Redesigning a minibinder for a molybdopterin-guanine dinucleotide biosynthesis protein

The target is a molybdopterin-guanine dinucleotide biosynthesis protein from Eubacteriales.

Target sequence: MEDKLIYLPQMLLIGSSGRNSGKTTLAASLIRHWKDKFPITALKITTIEEKDGKCPRGGRGCGVCTNIKENFELIEEKTSDSNKDTSLLLAAGAERVYWLKVLKTHIKEGIEYFLTEIPENNLIICESNSLRNIVRPGVFIMLKNTQNSNIKKSASEVMDKADFIVEGDFRDNIDKVTEEINHYFPPEHIEN

Starting binder: NKRERDWLIRDFLDFAARILRFAREKAKEKGSLSREKRKRIFRLLAQQYEIYSELIEEAEKKQ

Predicted complex (target, then binder):
Amino acid sequence: MEDKLIYLPQMLLIGSSGRNSGKTTLAASLIRHWKDKFPITALKITTIEEKDGKCPRGGRGCGVCTNIKENFELIEEKTSDSNKDTSLLLAAGAERVYWLKVLKTHIKEGIEYFLTEIPENNLIICESNSLRNIVRPGVFIMLKNTQNSNIKKSASEVMDKADFIVEGDFRDNIDKVTEEINHYFPPEHIEN
Amino acid sequence: NKRERDWLIRDFLDFAARILRFAREKAKEKGSLSREKRKRIFRLLAQQYEIYSELIEEAEKKQ
Repeated sequence: MEDKLIYLPQMLLIGSSGRNSGKTTLAASLIRHWKDKFPITALKITTIEEKDGKCPRGGRGCGVCTNIKENFELIEEKTSDSNKDTSLLLAAGAERVYWLKVLKTHIKEGIEYFLTEIPENNLIICESNSLRNIVRPGVFIMLKNTQNSNIKKSASEVMDKADFIVEGDFRDNIDKVTEEINHYFPPEHIEN
Repeated sequence: NKRERDWLIRDFLDFAARILRFAREKAKEKGSLSREKRKRIFRLLAQQYEIYSELIEEAEKKQ
């Protein structure tokens, strides 16, 4: 079986092996470092998969599964003064921030639509494990937590595709990690 | 590899068709396609055309 992947050399994708792994913290740090070099679009993806009529996060509390009238919804975040992940990315200096709510079976179409809506010549910073099964980004970074315990299934499926793995408690060393990523994957090379 | 080449060609054509459909739907909704949106669409298609062209050439050289 061959994979049909969208090749997005302008994308830096951040995955993580566990929950609360610091993906947004790293994304914000990269945005702060690079926003003065060229414009950045950030993307957060919420994937919806129906299991027994429930949201994967344990029920109807999220509301996304029952409110989608189409296979996906793309929302631009316009507020930078809240504690939402998308607001933090906008406050960090992203030119645009989007939230893609999408059925798992339609991630490819959702991403294609997103690509038609973003400003031209933007670096894309996206947080997702499962998107790696749909796109081939220019850079794929995996955050492995320090507990070395349960690795999320979505992370294990794509771990071997990581271009760079950040291990340990990188939050105490966020500036060092950001500089390492900048050294190996300078943003000037992402567009060409 | 002839199978991979043909697959890539079809995949690009399917991609382009979806992108153009989104553009036509936006133009219908707004009455026109803005200059900024037109540039996004054309640049996206051009970028992917170049990427697919390279992949197709590599597939033709395999075997």

Every structure and every effect on binding below is a computer prediction, not a measurement.

The starting binder is the current lead. Its Q48, on helix 2, hydrogen-bonds to the backbone of target Y7, while its Y52 has no steady partner. True or false: Q48→H with Y52→E would favor binding?

Result: False; predicted binding falls. The design finds no reliable position on the target. Losing the glutamine's bond may matter, but either replacement could be responsible.

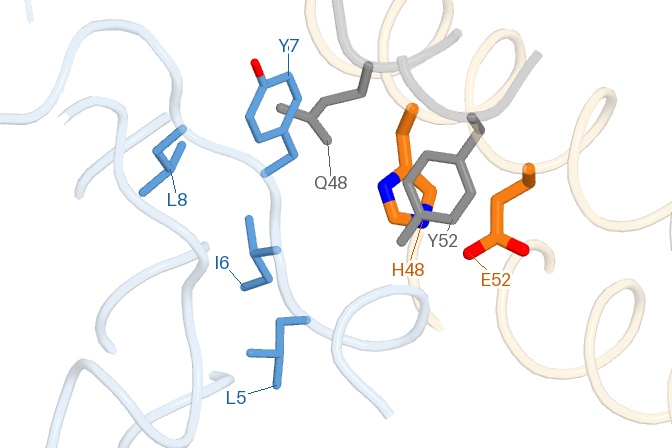
Q48→H and Y52→E near target L5, I6, Y7 and L8, with old side chains gray, new ones orange and target residues blue. Here and below, any dashes link polar atoms that lie close in one sampled model; the discussion ignores those that don't recur across predictions.

On helix 1, binder R18 forms a salt bridge with target E112 and lies near target K108. Is R18→N worse at binding than the current lead?

Result: No, it is predicted to be far better and becomes the current lead. N18 rests against target E112 and hydrogen-bonds to it. A neutral amide probably keeps this partner without repelling the target's positive K108. The gain comes despite binder D11 losing its salt bridge to that lysine.

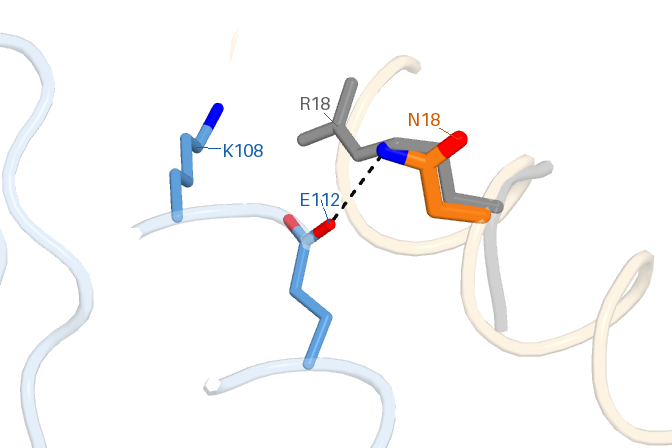
R18→N beside target K108 and E112.

Binder K37 bonds to the backbone of target T116 and pairs with target E117. Binder R43 pairs with target E120, N18 holds target E112, and W7 now has no steady contact. Should the combination W7→Y, N18→S, K37→M and R43→D be avoided?

Result: Yes, predicted binding drops sharply, and the design cannot be placed with confidence. Removing two salt bridges and putting an acid near target E120 are plausible causes, though neither is isolated.

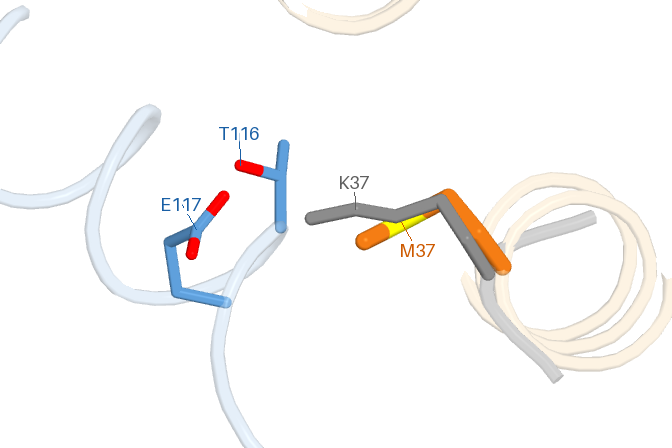
K37→M, overlaid on the earlier design's pose, near target T116 and E117.

Binder R21 forms a salt bridge with target E109, and binder F22 nestles among target F72, E109, E112, Y113 and T116. Does R21→H with F22→Y gain or lose affinity against the current lead?

Result: It loses a great deal of predicted affinity. H21 makes no lasting contact, and Y22 hydrogen-bonds to target E109 but leaves T116. The new bonds apparently cannot repay the lost salt bridge and packing.

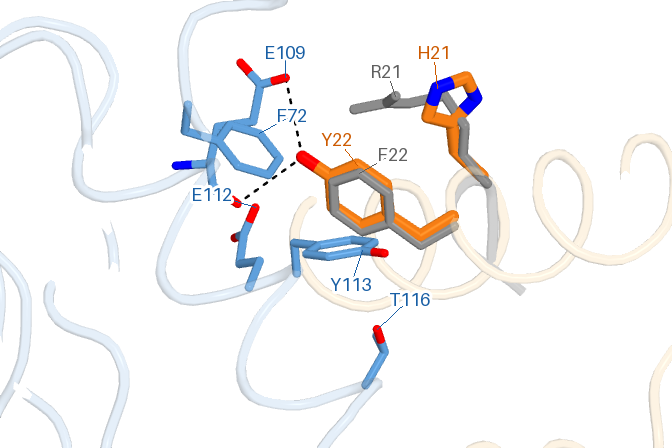
R21→H and F22→Y among target F72, E109, E112, Y113 and T116.

Binder Y52 only grazes target L5 in the current lead. True or false: Y52→L would favor binding?

Result: False; predicted binding is about the same, so the replacement is not kept. L52 leans on target Y7, suggesting that either side chain can serve here.

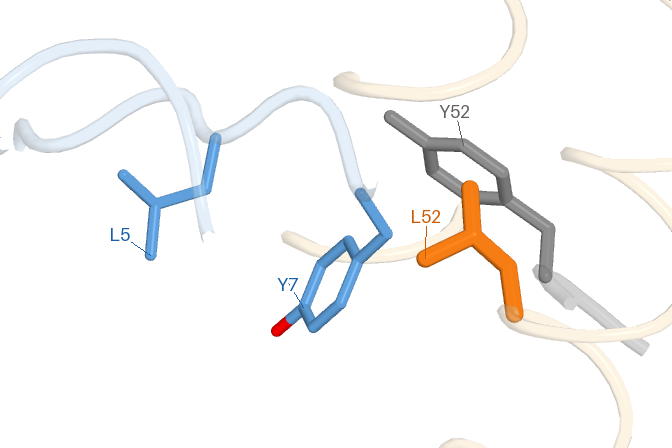
Y52→L near target L5 and Y7.

Binder R43 pairs with target E120, and binder I51 rests on target Y7 and P9. Is R43→M with I51→Y worse at binding than the current lead?

Result: Yes, it is predicted to be worse. M43 merely brushes target E120, and Y51 keeps target Y7 but loses P9. Binder K39 takes over the salt bridge, so a poorer fit of the bulky tyrosine may contribute.

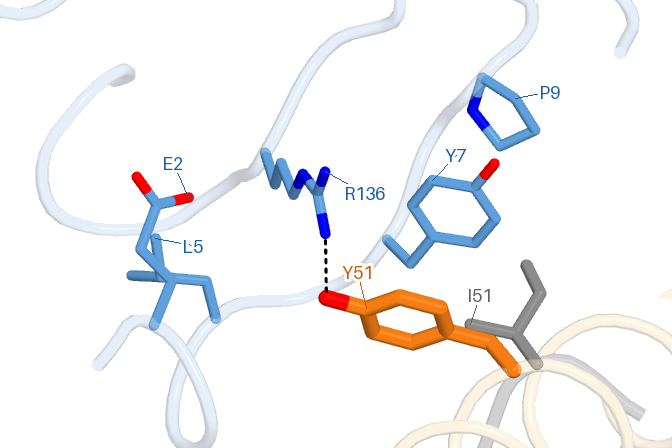
I51→Y with nearby target residues, including Y7 and P9.

Binder F22 covers the target patch around F72, E112, Y113 and T116. Should F22→R be avoided?

Result: Yes, modelled binding falls steeply. R22 retains only target F72 and Y113, and binder R21 loses its salt bridge. A flexible, charged side chain seems a poor substitute for nonpolar packing, even with acidic residues nearby.

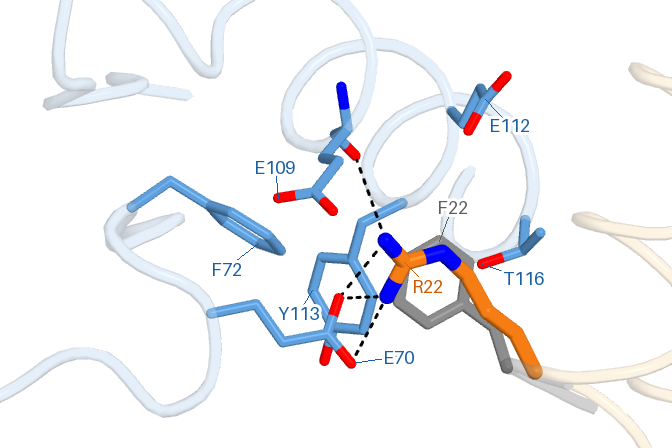
F22→R at the target patch around F72, E112, Y113 and T116.

Binder D11 lies against target K4, while F22 occupies the patch just described. Does D11→E with F22→L gain or lose affinity against the current lead?

Result: It loses predicted affinity. E11 still meets target K4, and L22 keeps target E112, Y113 and T116 but not F72 or E109. Binder F15 leaves target E112, and R21's salt bridge breaks. The contacts do not single out a cause.

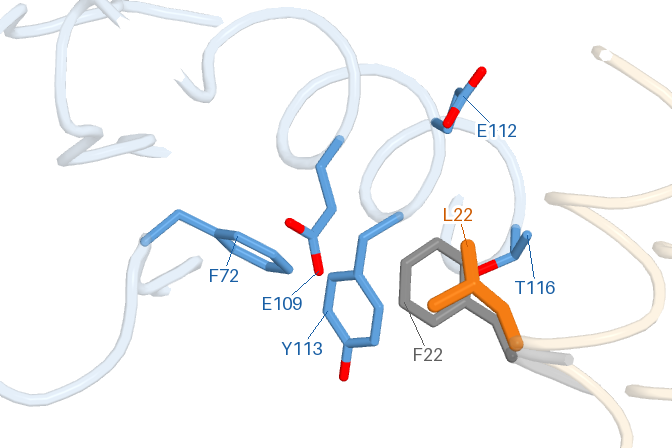
F22→L among target F72, E109, E112, Y113 and T116.

Binder W7 lacks a steady partner, and R21 pairs with target E109. True or false: W7→Q with R21→K would favor binding over the current lead?

Result: False; computed binding is essentially unaffected, and neither replacement is kept. Q7 also stays free, while K21 preserves the salt bridge, presumably because either positive side chain will do.

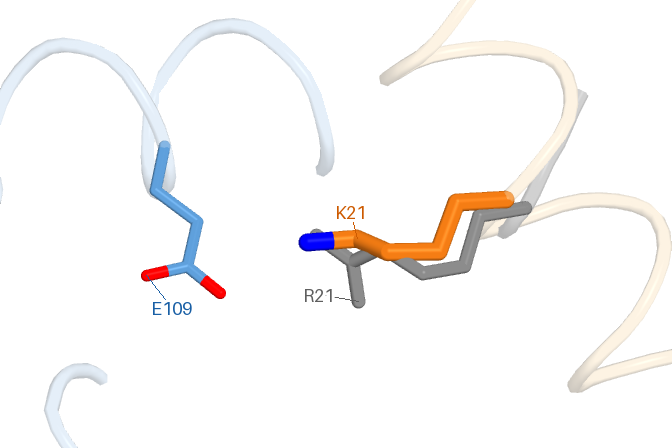
R21→K beside target E109.

Binder D11 sits against target K4. Is D11→S worse at binding than the current lead?

Result: No, it is predicted to be roughly equivalent, and the current lead stays. S11 hydrogen-bonds to the backbone of target D3, perhaps trading one modest contact for another.

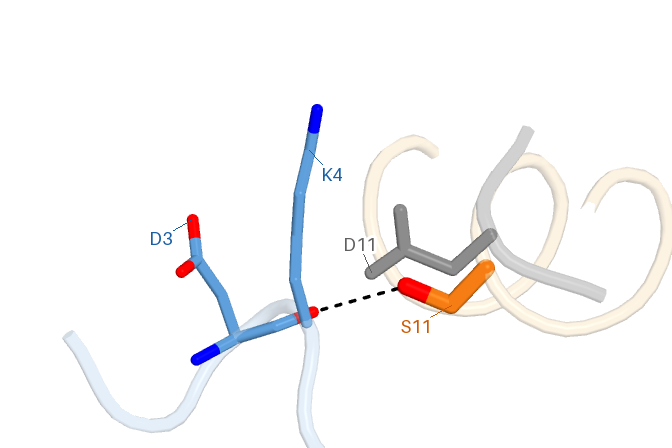
D11→S near target D3 and K4.

Binder F15 rests on target E112, and binder K26 forms a salt bridge with target E117. Should F15→R with K26→R be avoided?

Result: Yes, predicted binding drops sharply, with no dependable docking position. Since position 26 keeps its charge, the likelier cause is a charge replacing the nonpolar ring at 15.

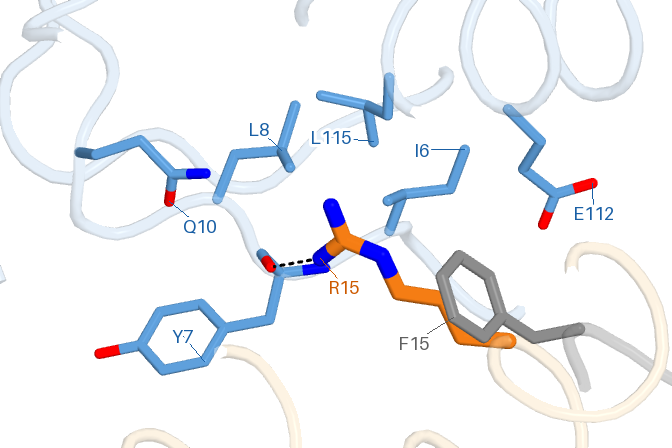
F15→R with nearby target residues, including I6, E112 and L115.

Binder W7 remains unpartnered, and F22 touches target F72, E109, E112, Y113 and T116. Does W7→N with F22→I gain or lose affinity?

Result: It gains predicted affinity and becomes the current lead. N7 skims target D3, and I22 sits on target E112, Y113 and T116. R21 loses its salt bridge, but binder E4, F15 and K26 gain contacts with target M1, L115 and Y113, respectively, so helix 1 may settle better. Leucine at 22 touches the same residues in a design that fares worse. Isoleucine's branching may matter, but so may the accompanying replacements.

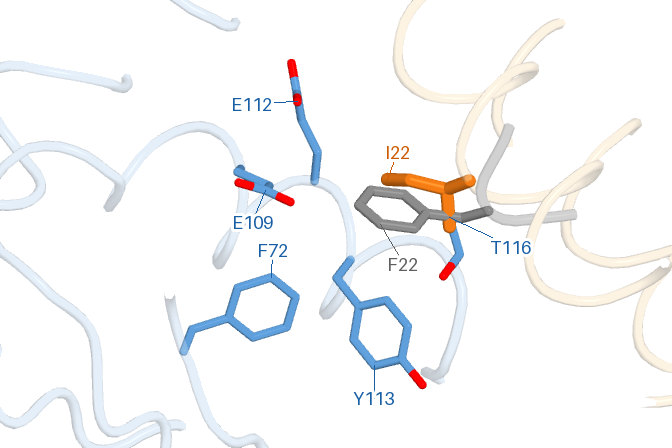
F22→I among target F72, E109, E112, Y113 and T116.

Binder E4 touches target M1, N18 bonds to target E112, R43 pairs with target E120, and L44 lies on target L115 and T116. True or false: E4→V, N18→R, R43→Y and L44→W together would favor binding?

Result: False; predicted binding is far below the current lead's. Y43 reaches target Q10, E120 and N121, and W44 meets target L8, Q10 and L115 but leaves T116. V4 makes no steady contact, and R18 again puts positive charge beside target K108. That repulsion probably contributes, given the earlier single replacement at 18.

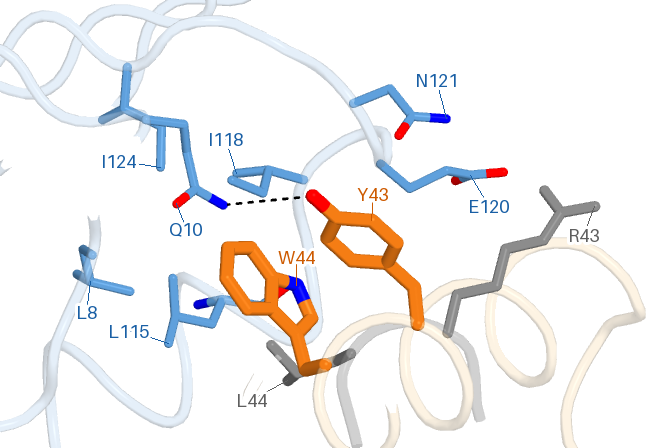
R43→Y and L44→W near target residues including L8, Q10, L115 and E120.

Binder F15 touches target I6, E112 and L115, and N18 bonds to target E112. Binder I22 covers target E112, Y113 and T116, and I51 meets target P9. Is a design with F15→I, N18→S, I22→L and I51→G worse at binding than the current lead?

Result: Yes, it is predicted to be much worse. S18 keeps the hydrogen bond and L22 the same partners, but the binder shifts. I15 lands on target K4, L5 and I6, G51 hardly reaches target Y7, and binder I19 leaves target E112 and T116. Shrinking several side chains together may remove the packing that seats the helices.

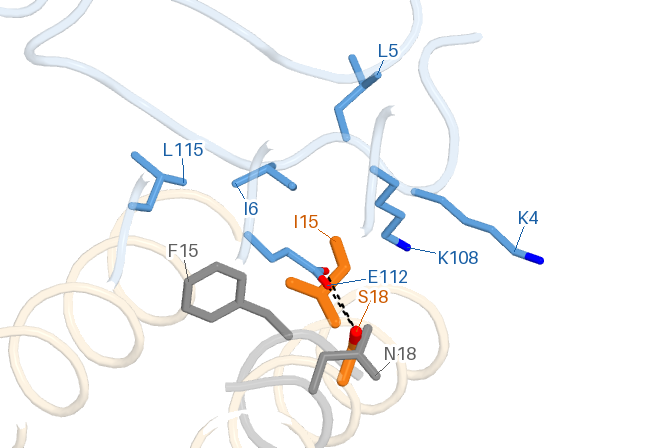
F15→I and N18→S near target residues including K4, I6, E112 and L115.

Binder R43 pairs with target E120, while binder E50, E54 and E60, further along helix 2, have no steady partners. Should the set R43→N, E50→R, E54→K and E60→D be avoided?

Result: No, it boosts predicted binding and becomes the current lead. N43 hydrogen-bonds to target E120, R50 to the backbone of target N192, and binder Q47 to the backbone of target N121. K54 grazes target H189, and D60 stays free. Extending the interface to the target's acidic tail may help, though no one replacement can claim the credit.

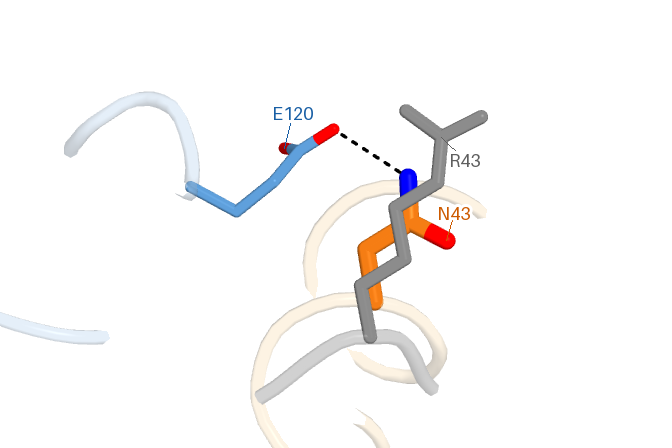
R43→N beside target E120.

Binder D11 and R50 hydrogen-bond to the target backbone at K4 and N192, respectively. Does D11→S with R50→D gain or lose affinity?

Result: Neither; predicted affinity is about conserved, and the current lead stays. S11 bonds to the backbone of target D3, while D50 finds no partner. This suggests that the bond to target N192 is dispensable.

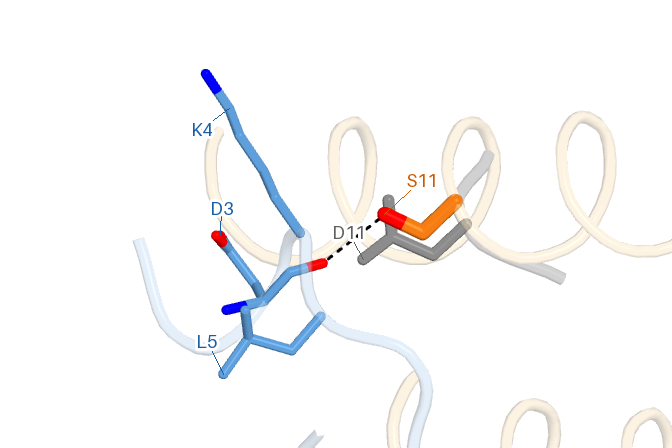
D11→S near target D3, K4 and L5.

The best design carries W7→N, R18→N, F22→I, R43→N, E50→R, E54→K and E60→D. It is predicted to bind far better than the start, with a confidently modelled interface.

Final binder: NKRERDNLIRDFLDFAANILRIAREKAKEKGSLSREKRKRIFNLLAQQYRIYSKLIEEADKKQ

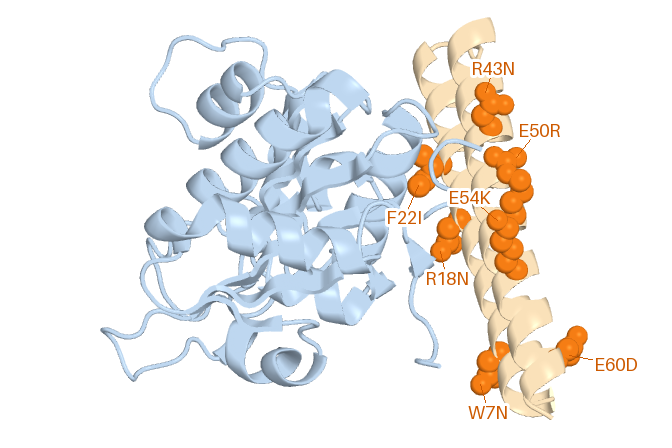
The final complex, with the target pale blue, the binder pale orange and side chains that differ from the start as orange spheres.

The predictions favor a nonpolar center, with binder F15 on target I6 and L115, and binder I19, I22, I41 and L44 around target T116. The clearest single lesson is at binder position 18, where neutral asparagine engages target E112 without bringing positive charge to target K108.

Around that center, the favored design uses polar side chains: binder K26 pairs with target E117, N43 bonds to target E120, and Q48 holds the backbone of target Y7. Binder positions 11, 21, 50 and 52 tolerate some change. The predictions argue most directly against arginine at 18 or 22. With less certainty, since these replacements come in groups, they also discourage charge at 15, tyrosine or leucine at 22, an acid at 43, histidine at 48, and tyrosine or glycine at 51.